Scientist: What surface of the target does this binder cover?

Colleague: A mostly helical patch, with neighbouring loops, on a STAS/SEC14 domain-containing protein from Actinomycetota. It mixes aromatic and aliphatic side chains with charged ones, and two helices of an 80-residue minibinder lie across it.

Scientist: The target sequence is MAQKLPESSGSVVGFHIPKIMEKSDYAELTPELESIVAEFGHVELLCDMRDFRWEKASAWGADLAFGKEFHGKITKMAIVGDSLPDEALAVLAKPFYAREVKYFSDPADAWDWLRADAG

The starting binder is MDFWEGLLNLAKTLGALIERSDRPELRRELYERAKVLRAFFEKEVREAGGNKHAERVFRRFKRAYERLVEIYEEKKAEDQ

How do we judge each variant?

Colleague: Against the baseline, the best design so far. All structures and binding outcomes here are computed, not measured. The binder residues we discuss are numbered 51 or lower, the target residues 54 or higher.

Scientist: True or false: F3->R/L26->K/R33->N/L37->T changes binding very little.

Colleague: False; predicted binding deteriorates. R3 keeps the phenylalanine's neighbours but puts positive charge beside target K68. K26 loses most of the leucine's packing, N33 loses the links to E55, and T37 trades packing on L64 for a hydrogen bond to W60. Any of these could contribute.

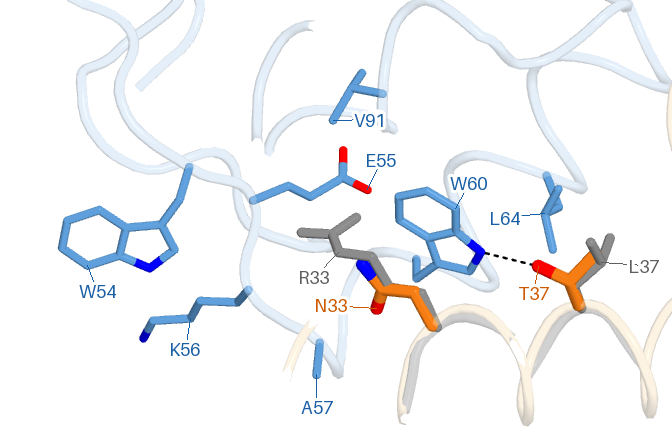
R33->N and L37->T near target E55, W60 and L64, with old side chains gray, new ones orange and target residues blue. Throughout, dashed lines are the polar contacts of just the one model drawn; a bond that most other predictions lack is treated as absent in the text.

Scientist: Should D22->G be considered a downgrade?

Colleague: No, a predicted upgrade, and it becomes the baseline. Neither residue at this loop position steadily touches the target, and binder L26 even loses contact with D86, so contacts don't explain it. Glycine may suit the turn between the helices.

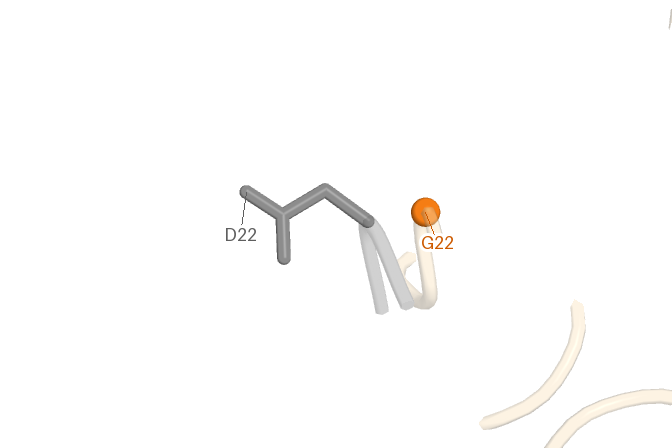
D22->G, with no target residue close enough to draw.

Scientist: Does L10->I/R33->P/V36->N/E44->L make the binder stickier?

Colleague: No, far less sticky in the prediction, with no reliable binding arrangement. L10, R33 and V36 all pack on target W60 in the baseline, and E44 pairs with K68. Proline probably disrupts the second helix, and leucine cannot form that salt bridge.

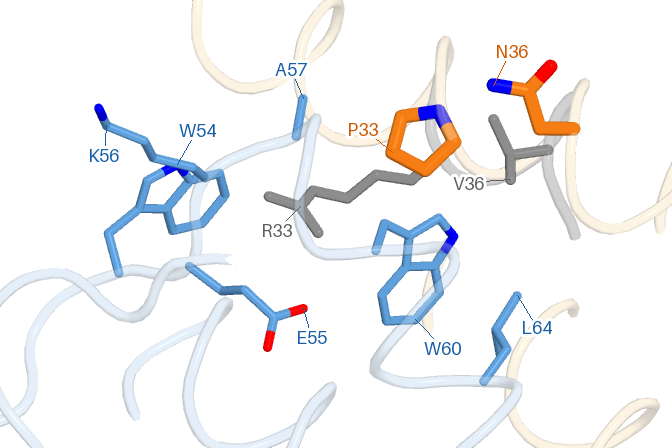
R33->P and V36->N laid onto the earlier design's pose, near target E55, W60 and L64.

Scientist: Hypothetically, would D2->G/L17->I/L26->Q/F40->Y make binding worse or better?

Colleague: Worse, as modelled. I17 gains packing on target D86 and A90, and Y40 still meets L64. But Q26 swaps packing on W54 and E87 for a hydrogen bond to E87, binder L10 leaves W60, and R33 loses its backbone hydrogen bonds. Those losses may outweigh the gains.

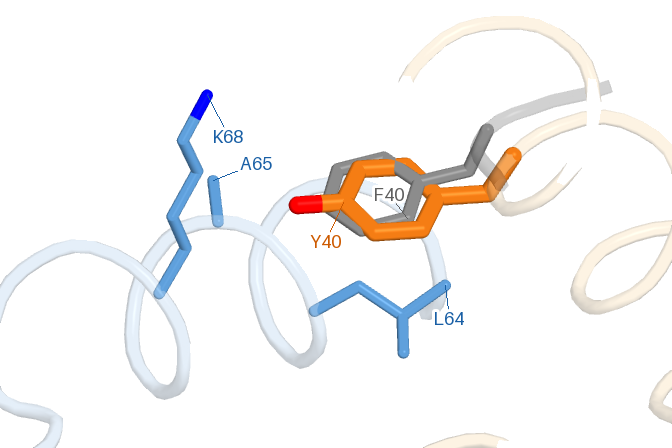
F40->Y beside target L64, A65 and K68.

Scientist: I'm thinking about L26->R/R33->Q. Worth it?

Colleague: Probably, yes. A gain in binding is predicted, and both carry forward. R26 keeps the packing on target E87, though not W54. Q33 gives up the salt bridge to E55 but still hydrogen-bonds to its backbone, and packs on A57 and W60. Binder L14 also reaches W60, and F3 reaches G67. The shorter glutamine may allow a closer fit, though neither substitution is isolated.

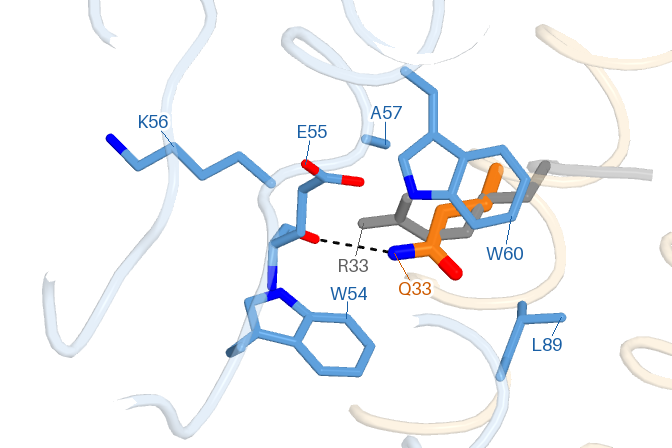
R33->Q among target E55, A57 and W60.

Scientist: True or false: D2->S changes binding very little.

Colleague: False; computed binding weakens. Both residues only graze target H71, so the contacts offer no explanation. Aspartate may help stabilize the start of the first helix.

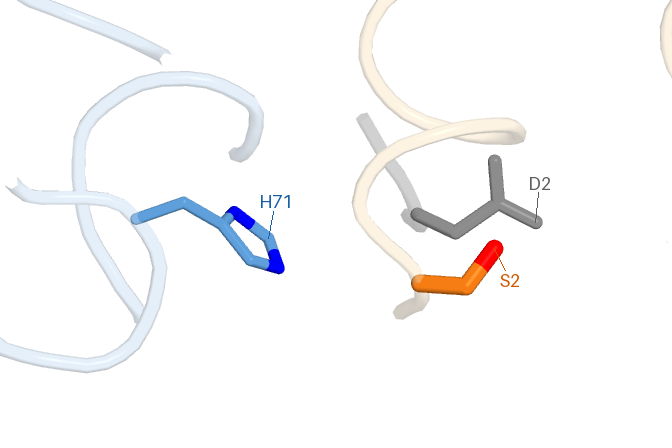
D2->S near target H71.

Scientist: Would G6->F/L14->P/E29->F/V36->I count as a downgrade?

Colleague: Yes, a large predicted one, and the binder cannot be placed with confidence. L14 and V36 normally rest on target W60, while G6 and E29 touch the target only lightly. Proline within the first helix is a likely culprit, but the added bulk elsewhere could matter too.

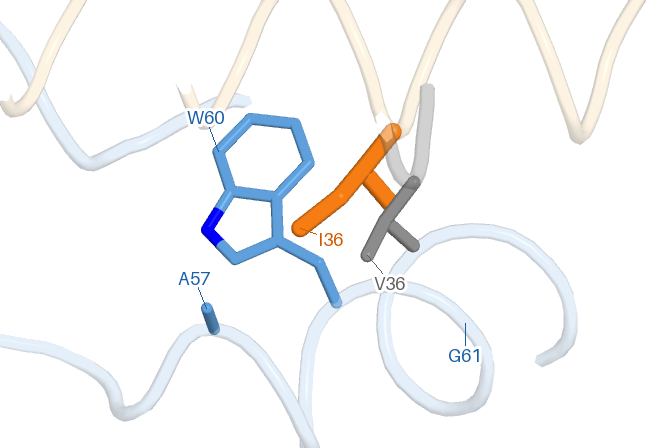
V36->I near target A57, W60 and G61.

Scientist: Is the binder stickier with R26->N?

Colleague: No, it is expected to be about equally sticky, so R26 stays. Asparagine also packs on target E87, and binder E29 gains a hydrogen bond to the A57 backbone. Positive charge seems dispensable at 26.

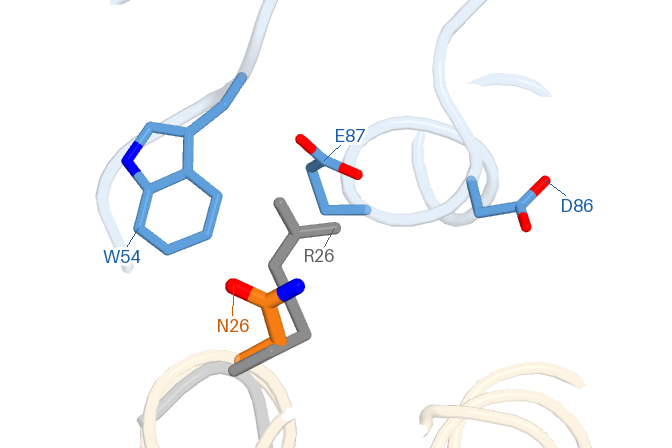
R26->N near target W54, D86 and E87.

Scientist: Suppose we make F3->Q/L30->V. Worse or better?

Colleague: Much worse, by prediction. F3 nestles against target G67, K68, H71, F96 and Y97, whereas glutamine just brushes F96. Position 30 has no steady target contact either way. Losing the ring is the likelier cause, although valine could disturb the binder's own packing.

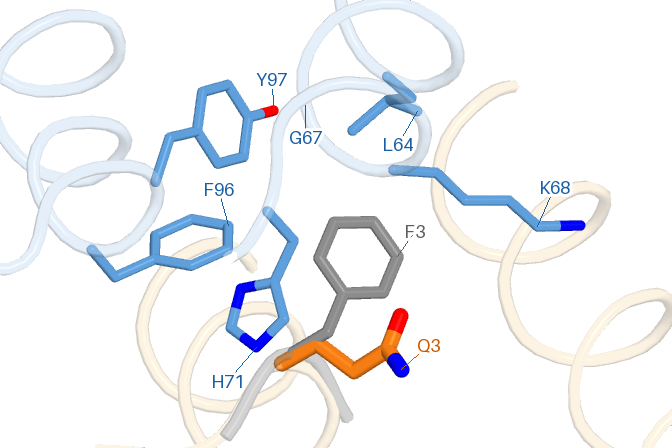
F3->Q among target K68, H71, F96 and Y97.

Scientist: Is E29->L worth making?

Colleague: Probably not; binding is predicted to fall. Glutamate lightly touches target W54 and A57, and leucine only skims E87. Further away, binder L10 and L14 lose W60 and F3 loses G67, suggesting that this edge position affects how the first helix sits.

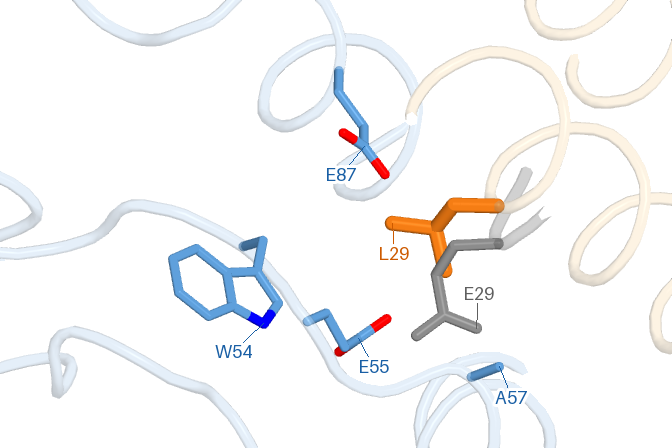
E29->L near target W54, A57 and E87.

Scientist: True or false: E29->I/L37->I leaves binding much as it is.

Colleague: False; modelled binding declines. I29 now packs on target W60 and I37 keeps L64, but the binder shifts, and the same three first-helix contacts disappear. A new hydrophobic contact apparently need not pay for those lost.

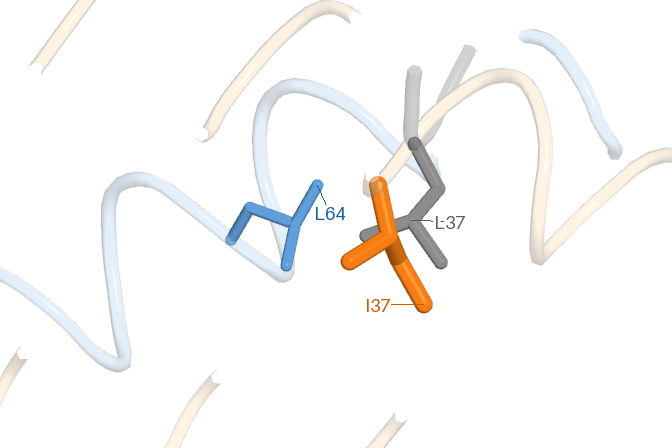
L37->I beside target L64.

Scientist: Should we consider L10->Y/V36->M a downgrade?

Colleague: Yes, a severe one in the prediction. Position 10 leaves target W60 and A93 for L64 and F96, while M36 keeps W60 and adds L64. Binder L14 loses W60, F3 loses G67 and F40 loses A65. Two larger side chains may overcrowd the centre.

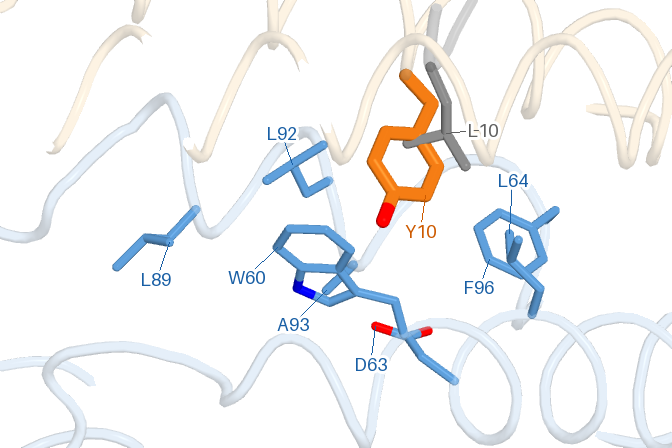
L10->Y among target W60, L64, A93 and F96.

Scientist: Does L10->I alone make it stickier?

Colleague: No, it is predicted to be less sticky. Isoleucine keeps target W60 and A93 and adds K94 and F96, yet F3 slips off G67 and F40 off A65. Its shape may fit less well despite touching more residues.

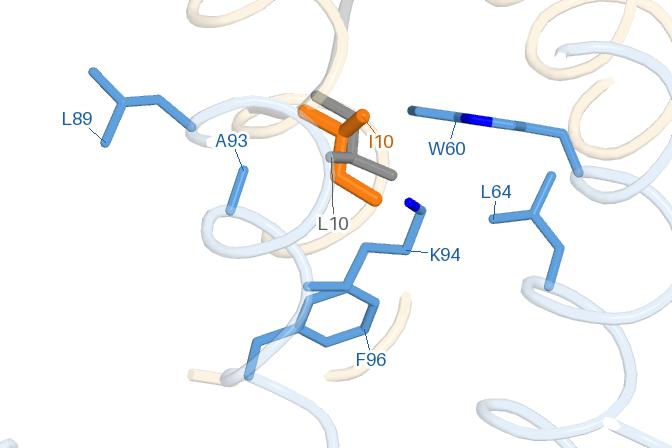
L10->I among target W60, A93, K94 and F96.

Scientist: Would F3->E/V36->F/L37->Y/E44->D make binding worse or better?

Colleague: Far worse, as computed, with no dependable pose to inspect. It replaces the ring at 3 with a charge, enlarges the side chains facing target W60 and L64, and shortens the partner of K68. Their separate effects are unknown.

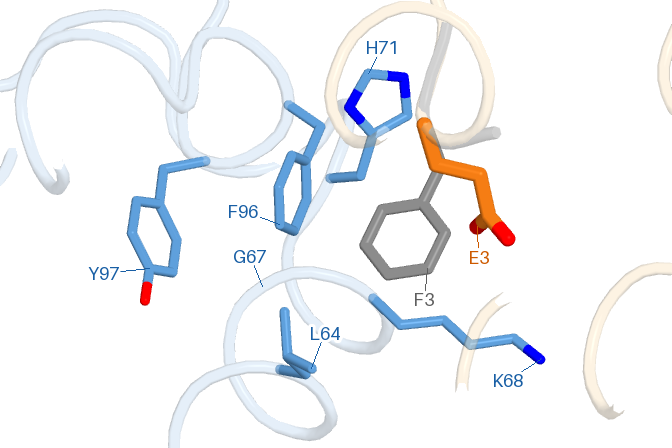
F3->E near target K68, H71, F96 and Y97.

Scientist: What about F3->Y/L10->V? Worth it?

Colleague: Not for binding; no real change is expected, and the baseline stands. Tyrosine retains target K68, H71 and F96, though not G67 or Y97. Valine keeps W60 and A93 and adds K94, while binder E47 gains a salt bridge to K68. An aromatic at 3 with a small aliphatic at 10 seems tolerated.

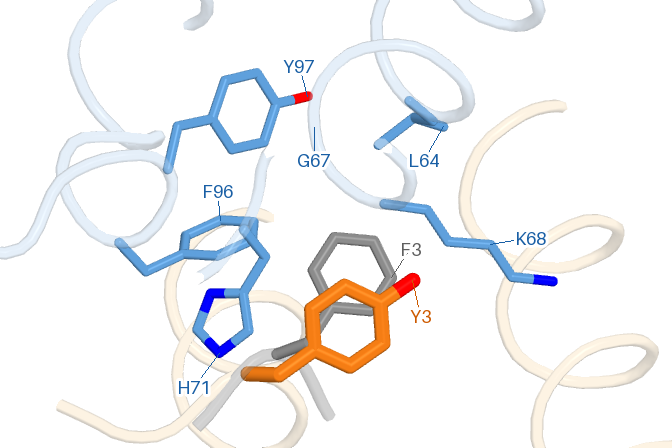
F3->Y beside target K68, H71 and F96.

Scientist: True or false: N9->E/T13->K/R28->D/N51->D changes binding very little.

Colleague: False; predicted binding improves, and all four join the baseline. Only K13 makes steady contact, packing on target A90 where threonine had no lasting partner. Binder L17 moves from L89 to E87, L37 gains W60, and L10 loses A93. Lysine's reach may help, but so may the altered surface charge.

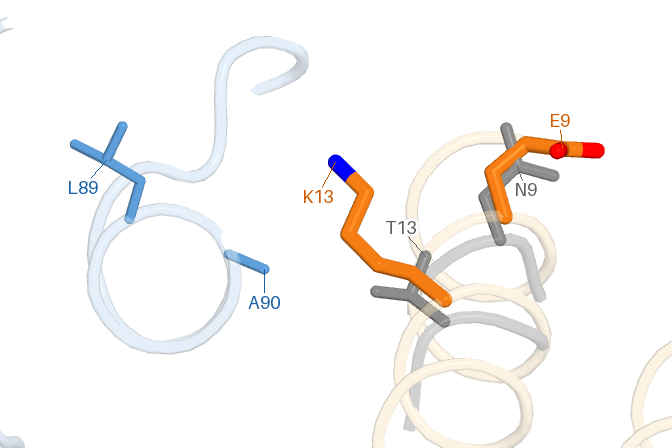
T13->K and N9->E near target L89 and A90.

Scientist: Is F3->M/L7->M/L37->I/F40->H a downgrade?

Colleague: Yes, a steep predicted downgrade, leaving no trustworthy placement. In the baseline, F3 and L7 share target F96, while L37 and F40 share L64. Flexible methionines, a differently branched isoleucine and a more polar histidine may loosen both hydrophobic patches at once.

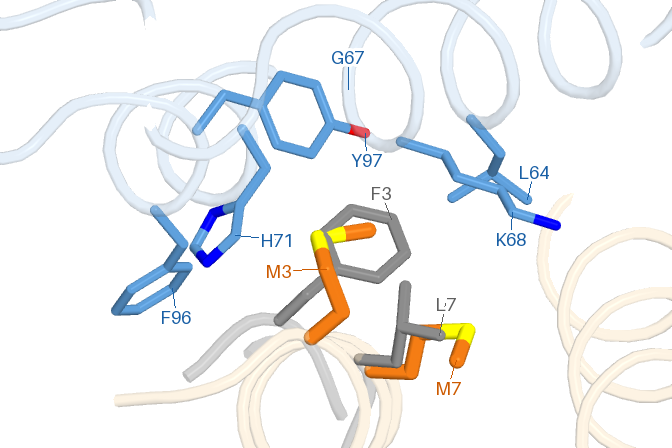
F3->M and L7->M near target H71, F96 and Y97.

Scientist: Does G6->M/E29->Y make the binder stickier?

Colleague: No, about equally sticky as modelled, so neither is kept. The binder shifts, and M6 packs on target F96 and Y97, while F3 loses both and L7 loses F96. Y29 exchanges W54 and the A57 backbone hydrogen bond for one to the E55 backbone, plus packing on W60, E87 and A88. Gains and losses appear to cancel.

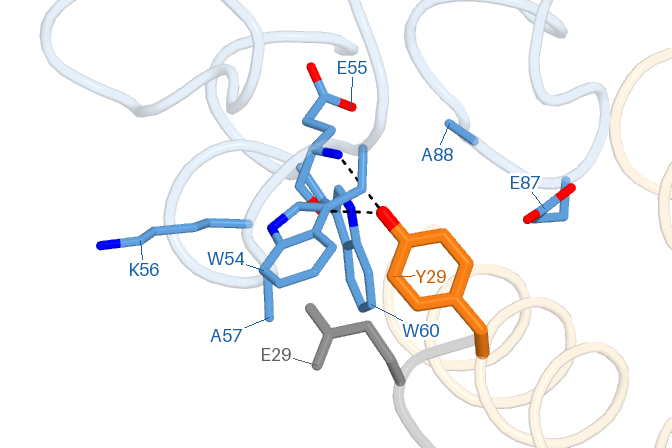
E29->Y among target E55, W60, E87 and A88.

Scientist: Which design is best overall?

Colleague: The one carrying N9->E/T13->K/D22->G/L26->R/R28->D/R33->Q/N51->D. It is predicted to bind far better than the start, with a confidently modelled interface.

Its sequence is MDFWEGLLELAKKLGALIERSGRPERRDELYEQAKVLRAFFEKEVREAGGDKHAERVFRRFKRAYERLVEIYEEKKAEDQ

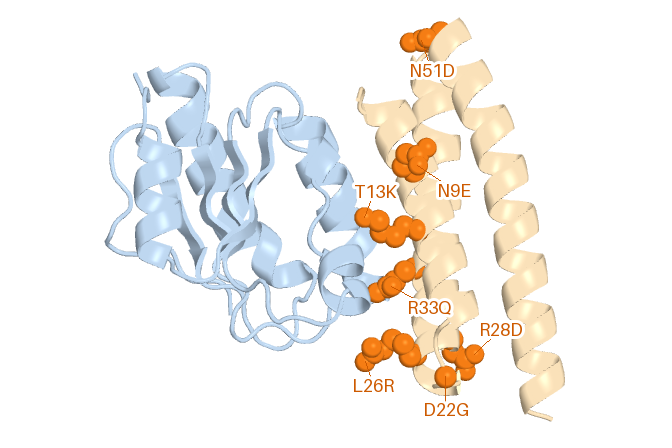
The final complex, with the target pale blue, the binder pale orange and side chains that differ from the start as orange spheres.

Scientist: So what does this target want from a binder?

Colleague: The predictions favor an aromatic at binder position 3 against target K68, H71 and F96, with L7 alongside. They favor moderately sized aliphatic side chains around W60, namely L10, L14, V36 and L37, with L37 and F40 covering L64.

At the edges, they favor E44 pairing with target K68, and Q33 and E29 hydrogen-bonding to the backbones of E55 and A57. K13 rests on A90, and either arginine or asparagine serves at 26 beside E87. Aspartate at 2 and glycine at 22 are preferred despite little or no contact.

They argue against prolines in the helices, losing the ring at 3, leucine or isoleucine at 29, isoleucine at 10, and bulkier residues at 10 and 36 together. Several of these lessons rest on combined substitutions, so each position's share remains an inference.